The starting design is a 94-residue helical minibinder that rests its second, fourth and fifth helices against a polyketide cyclase from Micromonosporaceae. Every effect described here comes from a computed structure and its computed interface, and none has been confirmed by experiment.

Target sequence: MEFTATTTSTASKAACWAVLTDIADWPNWTASITAIAPVDAPELAVGRRYRLTQPGMPVLTWTVTKLDEGESFDWEARSPGVRTLGWHRISPDGEGTRIDIGVRQTGPLAWLFGLLGGAKTRRFMTMEAAGLKAAGESR

Starting binder sequence: DLLRELLSLLLQMEDMDADEAYEFIEENRPRLREIAESLTADDVAENFSADEKRLFKRIFYLLIIRAAKEADDEEVADSAYNQRDFYFSDLFDQ

A model of the two together, with the target as the first chain:
């Protein structure tokens, strides 16, 4: 099961990237995230883990699986019977920036987690995209 | 009616143990995915009776604990007990 959120920003790609990669600051620009804490070290890099707390969701540990500096990063959380891949992409949109955030759930229980939490997941991703846009534009 | 079909699948698992229920899910995985892609938790909350919601919660707990036994990661396995509380206490309590 897959969910995506897309928006555009007048902020530069570099400004959006700086906001996105300042992981510790995420609770300050989106209400969809109550807390995020590094397990290892705070700097975003492949292999880094973060404990993410969201309203009404289980606390999950997300591991960075891919990082394309200035462009995108992916991370993965695991639950019994399901893997959740999250991605964040920024790309040019004229003079500004296009923001794409997505989640894909796979595994034997992906249908169950998608049914129970899918609407909330979509709502939170829309909030994240909008928050990133606003934070980038507020320079 | 997709809600009726979901309930029918849940009722078939009512008397199964964890291993039987998990195998049943695997056998019906494509259909369960199709149903889940067309429904939300609110559809279930608005249309299932209290007894039907309790059945769903019981089946969810059975499946997630069973899946935990196959997890290679102890942290993943241990998380199973917490996840039931978030999905049912928050989504179905009005």

The binder covers a greasy stretch of the target from P108 to L116, along with the loops bearing P58 and P80. Replacements always refer to the binder.

## Positions 26, 56 and 90

What does E26P+F56L+D90N do, when E26 touches the target's P108, F56 covers its L112, L115 and L116, and D90 grazes its G56 and K120?

Predicted binding is much weaker. P26 and L56 make no lasting contact, while N90 sits as before. Proline may disturb the helix, and leucine probably falls short of the target's leucines.

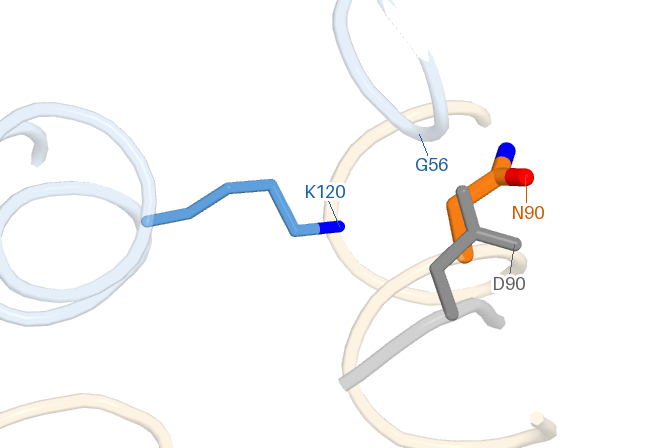
D90N beside the target's G56 and K120, with the old side chain gray, the new one orange and target residues blue. Dashes in these pictures mark polar contacts in a single prediction; the discussion ignores those that don't recur across predictions.

## Positions 44, 67 and 86

V44 brushes the target's L115, A67 meets its P80, and F86 lies across its G56, M57 and P58. How does V44M+A67R+F86V fare?

The modelled interface deteriorates sharply, and the binder finds no reliable placement. Arginine may crowd P80, though no contacts are available to check this.

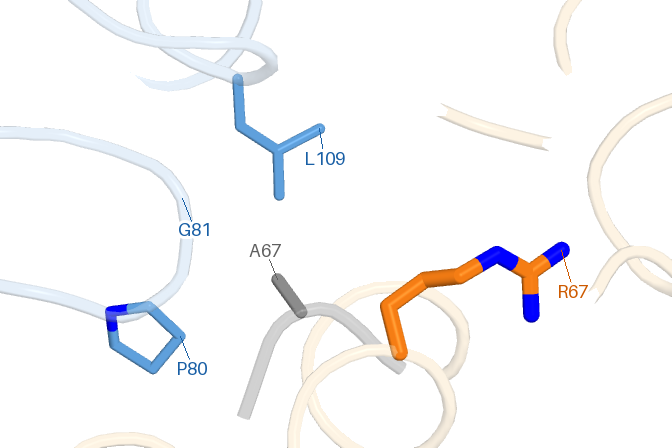
A67R laid onto the earlier pose, near the target's P80, G81 and L109.

## Positions 29, 56 and 63

What follows from R29N+F56W+L63F, where R29 hydrogen-bonds to the target's G107 backbone, F56 covers its leucines and L63 touches its L109?

This is predicted to impair binding severely. N29 bonds to the target's P108 backbone instead, W56 keeps the leucines, and F63 adds P108. The binder's Y22 loses its contacts, perhaps displaced by the added bulk.

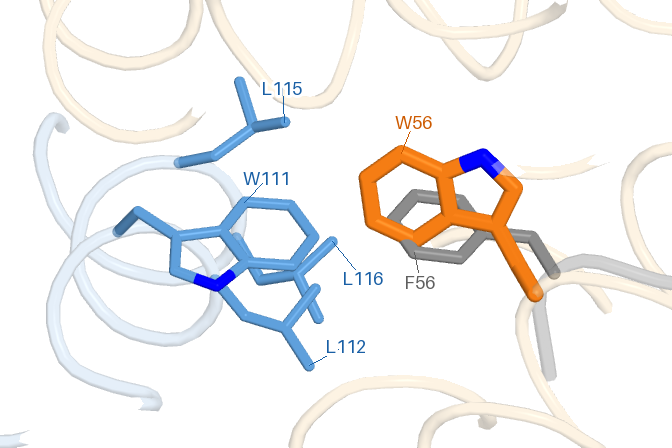
F56W among the target's W111, L112, L115 and L116.

## Positions 15, 60 and 71

D15 and A71 have no regular partner, while F60 touches the target's L112 and L116. What comes of D15G+F60S+A71E?

The modelled interface improves, and this becomes the running best. S60 keeps only L112, but E71 forms salt bridges with the target's R78 and R83 and bonds to its G81 backbone. That charge pairing likely helps, though it is not tested alone.

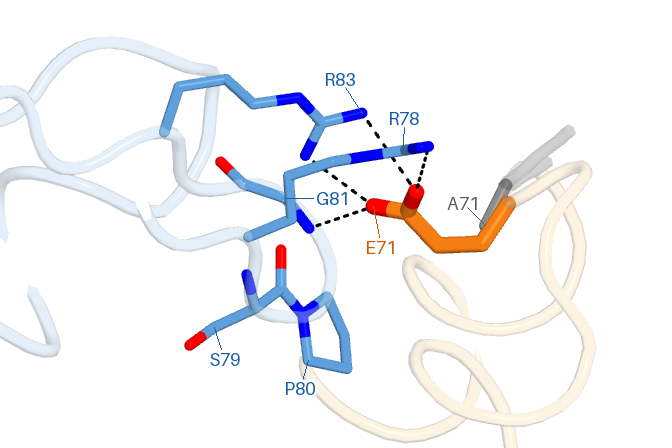
A71E with the target's R78, P80, G81 and R83.

## Positions 3, 33 and 83

How does L3A+R33Q+Q83M compare, given that L3 is off the interface, R33 skims the target's W111, and Q83 touches its P58 and F113 and bonds to its S79?

Predicted binding is essentially unchanged. M83 gives up the hydrogen bond and adds the target's P80, plausibly an even trade.

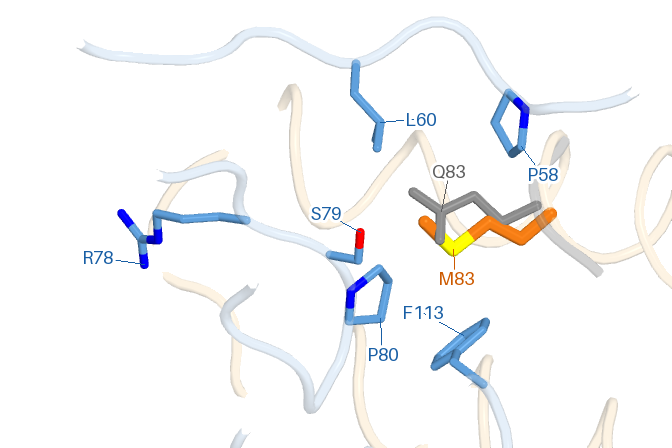
Q83M near the target's P58, S79, P80 and F113.

## Positions 22, 64 and 86

Y22 rests on the target's P108 and L109, I64 on its L112 and F113, and F86 on its P58 loop. What does Y22L+I64V+F86E bring?

The modelled interface holds level. L22 only grazes P108, V64 swaps L112 for P80, and E86 retains M57 and P58. New contacts from the binder's Q83 and Y87 may compensate.

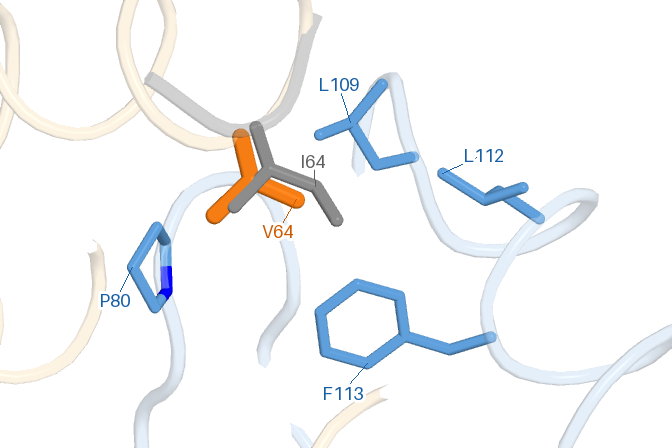
I64V near the target's P80, L112 and F113.

## Positions 33, 60 and 64

What about R33E+S60K+I64F, with R33 skimming the target's W111, S60 touching its L112, and I64 its L112 and F113?

Predicted binding is far weaker. K60 reaches the target's L116 and F64 its P80, but the binder's E71 and D72 lose salt bridges. Lysine's charge likely suits the leucines poorly.

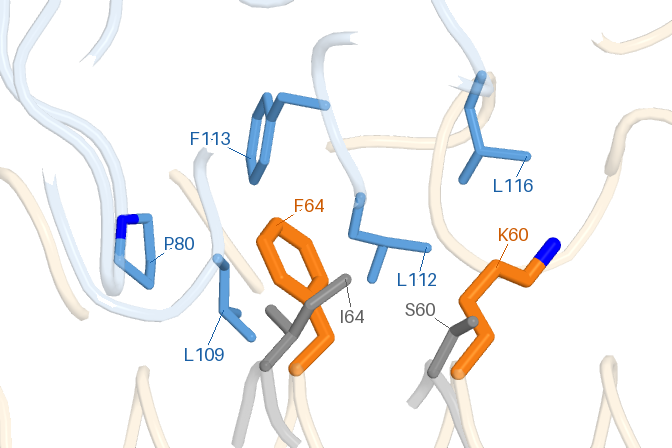
I64F+S60K against the target's P80, L112, F113 and L116.

## Positions 22, 86 and 87

Y22 touches the target's P108 and L109, F86 its P58 loop, and Y87 its F113, L116 and G117. Where does Y22L+F86D+Y87F lead?

Predicted binding stays about the same. L22 loosens, D86 keeps M57 and P58, and F87 retains F113 and L116, suggesting that the ring matters more than the hydroxyl.

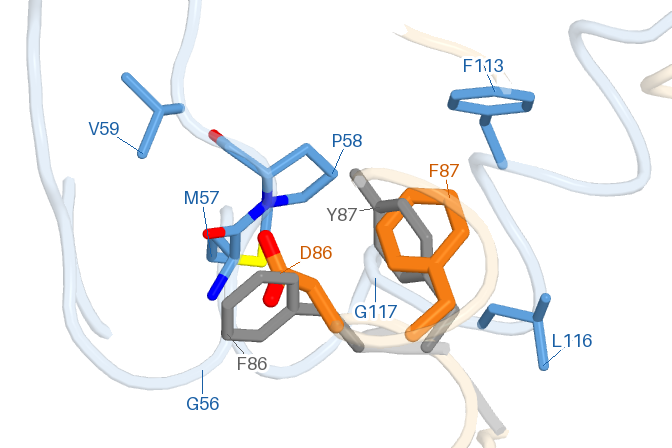
Y87F+F86D beside the target's M57, P58, F113 and L116.

## Positions 36, 63 and 87

What happens with A36T+L63R+Y87R, where A36 meets the target's W111, L63 its L109, and Y87 its F113, L116 and G117?

The modelled interface deteriorates badly, leaving no dependable pose. Pushing arginines into a nonpolar surface is a likely cause.

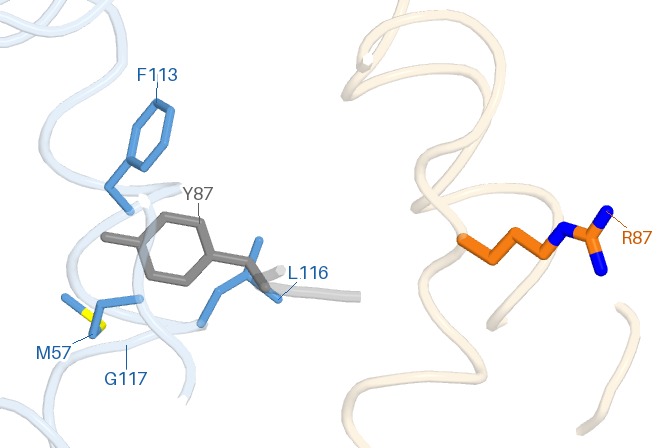
Y87R superimposed on the earlier pose, by the target's F113, L116 and G117.

## Positions 29, 56 and 68

R29 bonds to the target's G107, F56 covers its leucines, and A68 touches its P80. How does R29I+F56L+A68Y turn out?

Predicted binding is weaker. I29 cannot make the side-chain hydrogen bond, and L56 and Y68 only brush their partners. Leucine again seems too short.

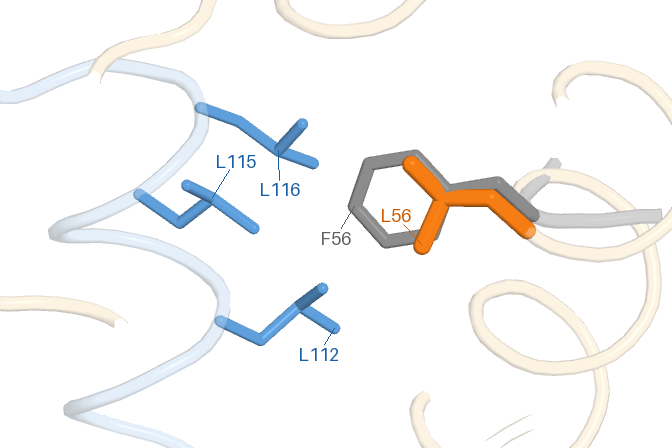
F56L facing the target's L112, L115 and L116.

## Positions 83, 86 and 87

What is the effect of Q83M+F86D+Y87F, when Q83 bonds to the target's S79, F86 lines its P58 loop, and Y87 meets its F113, L116 and G117?

The modelled interface is comparable. M83 adds the target's P80, D86 keeps only P58, and F87 holds F113 and L116. The retained nonpolar contacts apparently suffice.

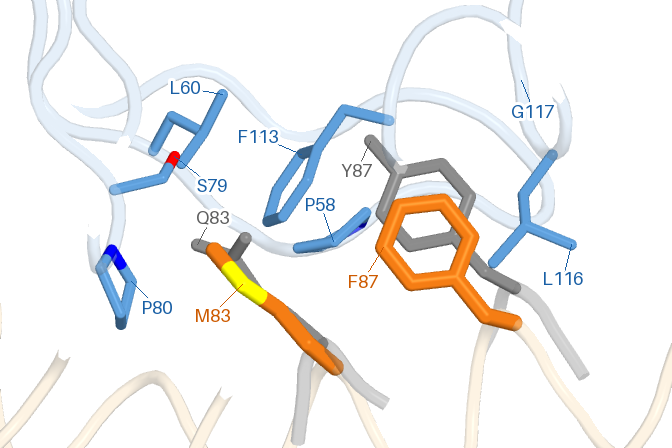
Q83M+Y87F near the target's P58, S79, F113 and L116.

## Positions 36, 67 and 86

A36 sits against the target's W111, A67 against its P80 and L109, and F86 along its P58 loop. What does A36W+A67F+F86S do?

It is predicted to impair binding greatly, and no convincing placement emerges. Large rings probably do not fit where the alanines sat.

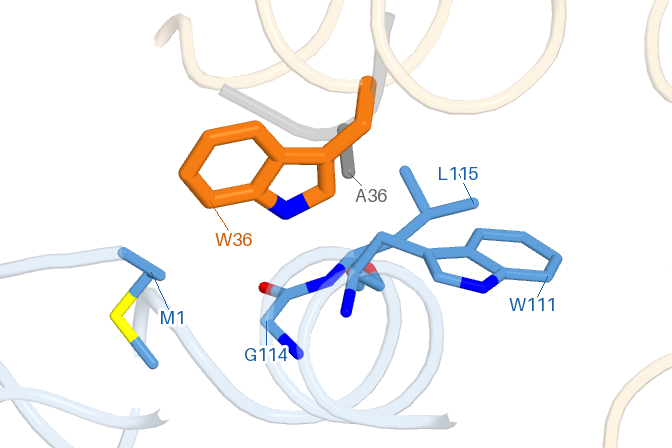
A36W near the target's M1, W111, G114 and L115.

## Positions 25, 36 and 83

How does I25V+A36G+Q83M fare, with I25 touching the target's P108, A36 its W111, and Q83 its P58, S79 and F113?

Predicted binding is stronger, making this the running best. V25 and the binder's L63 now meet W111, G36 skims it, and the binder's D73 pairs with the target's R78. M83 keeps P58 and F113. Since earlier variants with Q83M were level, the smaller side chains may be letting the helix settle around W111.

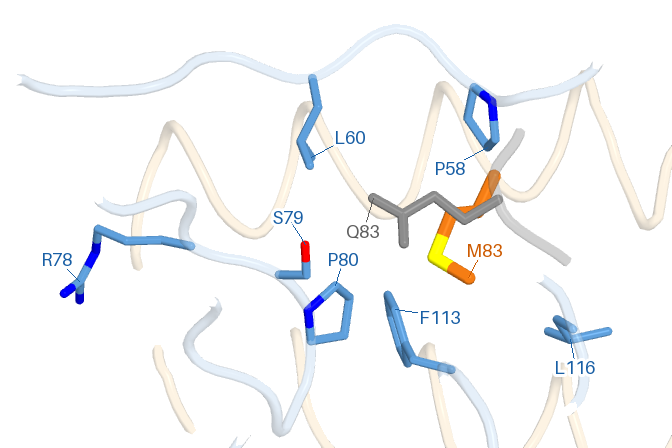
Q83M among the target's P58, S79, P80 and F113.

## Positions 37, 63 and 71

E37 grazes the target's M1, L63 touches its L109 and W111, and E71 bonds to its G81 and R83. What comes of E37A+L63V+E71F?

The modelled interface deteriorates. V63 loses W111, and F71 merely leans on G81. Shorter reach and the missing salt bridge probably both cost something.

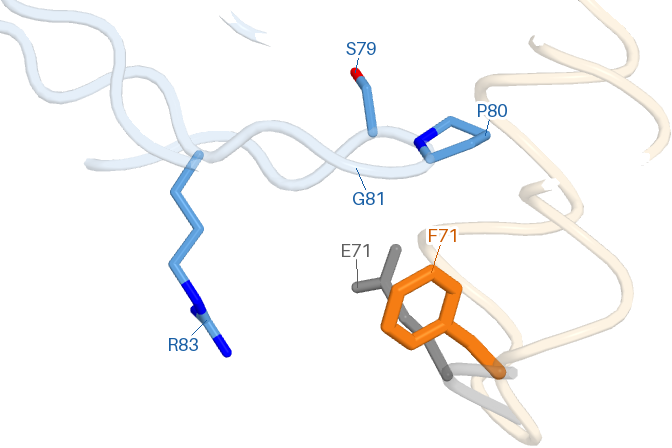
E71F beside the target's P80, G81 and R83.

## Positions 29, 32 and 37

What does R29E+L32Q+E37R change, given that R29 bonds to the target's G107, L32 touches its W111, and E37 grazes its M1?

Predicted binding weakens. E29 and R37 find no lasting partner, while Q32 stays on W111. Glutamate cannot donate arginine's hydrogen bond, and glutamine likely suits the tryptophan less well.

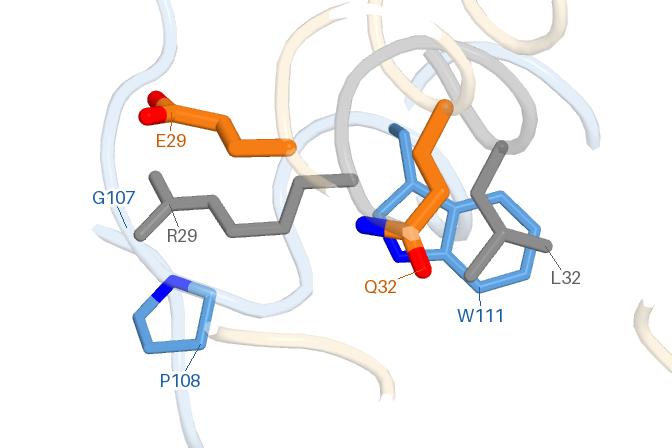
R29E+L32Q by the target's G107, P108 and W111.

## Positions 29, 36 and 86

R29 bonds to the target's G107, G36 skims its W111, G114 and L115, and F86 lines its P58 loop. How does R29I+G36I+F86D compare?

The modelled interface deteriorates steeply. I29 loses the bond, I36 meets L115, and the binder's V25 leaves W111, as if isoleucine props the helix away. D86 keeps M57 and P58.

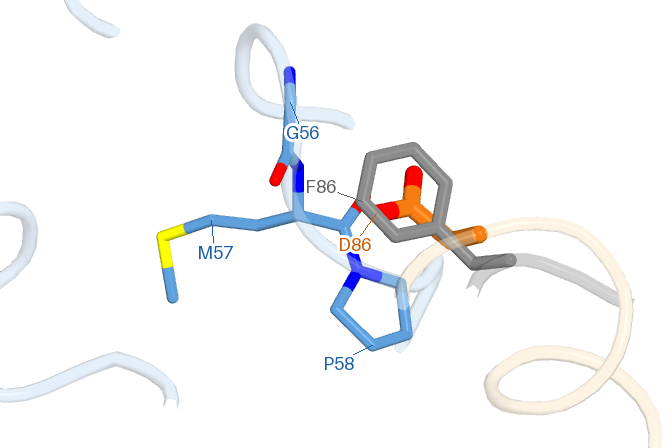
F86D alongside the target's G56, M57 and P58.

## Positions 83, 86 and 87

What follows from M83Q+F86E+Y87F, where M83 touches the target's P58 and F113, F86 its P58 loop, and Y87 its P58 and L116?

This is predicted to impair binding. Q83 keeps the same partners, E86 loses G56, and F87 adds F113 and G117. Similar replacements were tolerated earlier, so local contacts explain little, although the binder's D73 and D78 lose salt bridges.

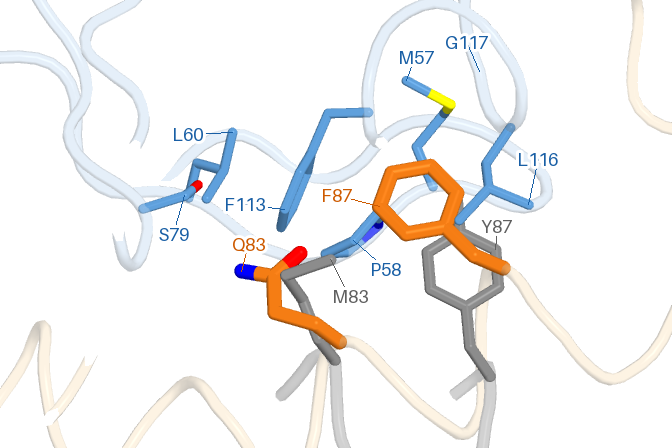
M83Q+Y87F near the target's P58, F113, L116 and G117.

## Positions 67, 75 and 79

A67 touches the target's P80, E75 pairs with its R49, and the binder's S79 bonds to the target's S79. What about A67H+E75W+S79M?

Predicted binding is weaker. W75 and M79 disengage, while H67 spreads to the target's G81, P108 and L109. Crowding and the lost polar bonds may both contribute.

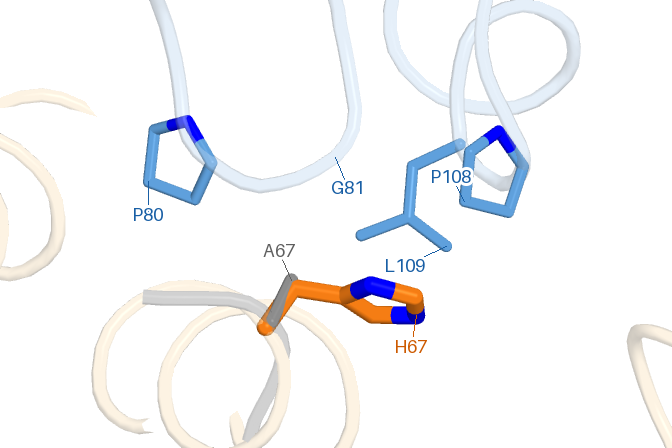
A67H among the target's P80, G81, P108 and L109.

## Positions 63, 75 and 83

What does L63V+E75Y+M83L bring, with L63 on the target's L109 and W111, E75 paired with its R49, and M83 on its P58 and F113?

The modelled interface deteriorates. V63 again loses W111, Y75 trades the salt bridge for a hydrogen bond to the target's T61, and L83 keeps methionine's partners. The first two changes are the likelier causes.

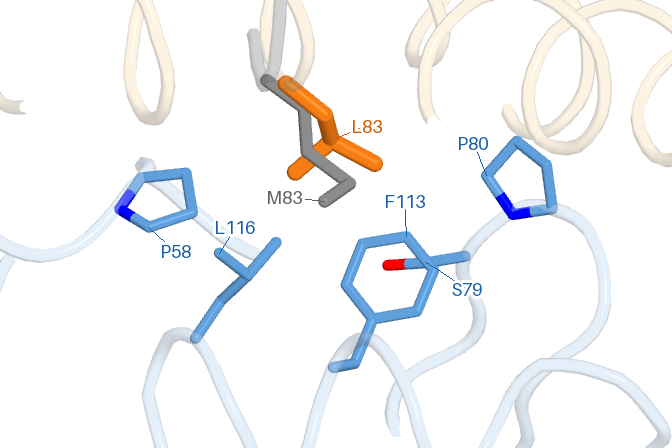
M83L near the target's P58, P80 and F113.

## The resulting design

The overall best carries D15G+F60S+A71E and I25V+A36G+Q83M. Its interface is confidently modelled, with stronger predicted binding than at the start.

Final binder sequence: DLLRELLSLLLQMEGMDADEAYEFVEENRPRLREIGESLTADDVAENFSADEKRLFKRISYLLIIRAAKEEDDEEVADSAYNMRDFYFSDLFDQ

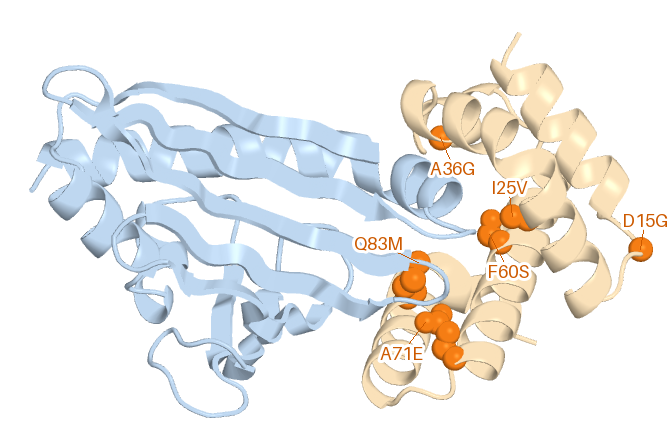
The final complex, with the target pale blue, the binder pale orange and side chains that differ from the start as orange spheres.

Because replacements came in groups, preferences at single positions are inferences. The predictions favor well-fitted nonpolar side chains over the target's greasy helix: phenylalanine at binder position 56, leucines at 32 and 63, and an aromatic ring at 87. They favor little bulk at 36 and 67, and arginine at 29 to reach the target's G107 backbone. Acidic binder residues at 71, 73, 75 and 78 complement the target's R83, R78, R49 and R51. Binder positions 83 and 86 appear more forgiving, depending on context. The things to avoid are positive charges against the greasy patch, large side chains at the close approaches to the target's W111 and P80, and aromatic rings in place of the salt bridges.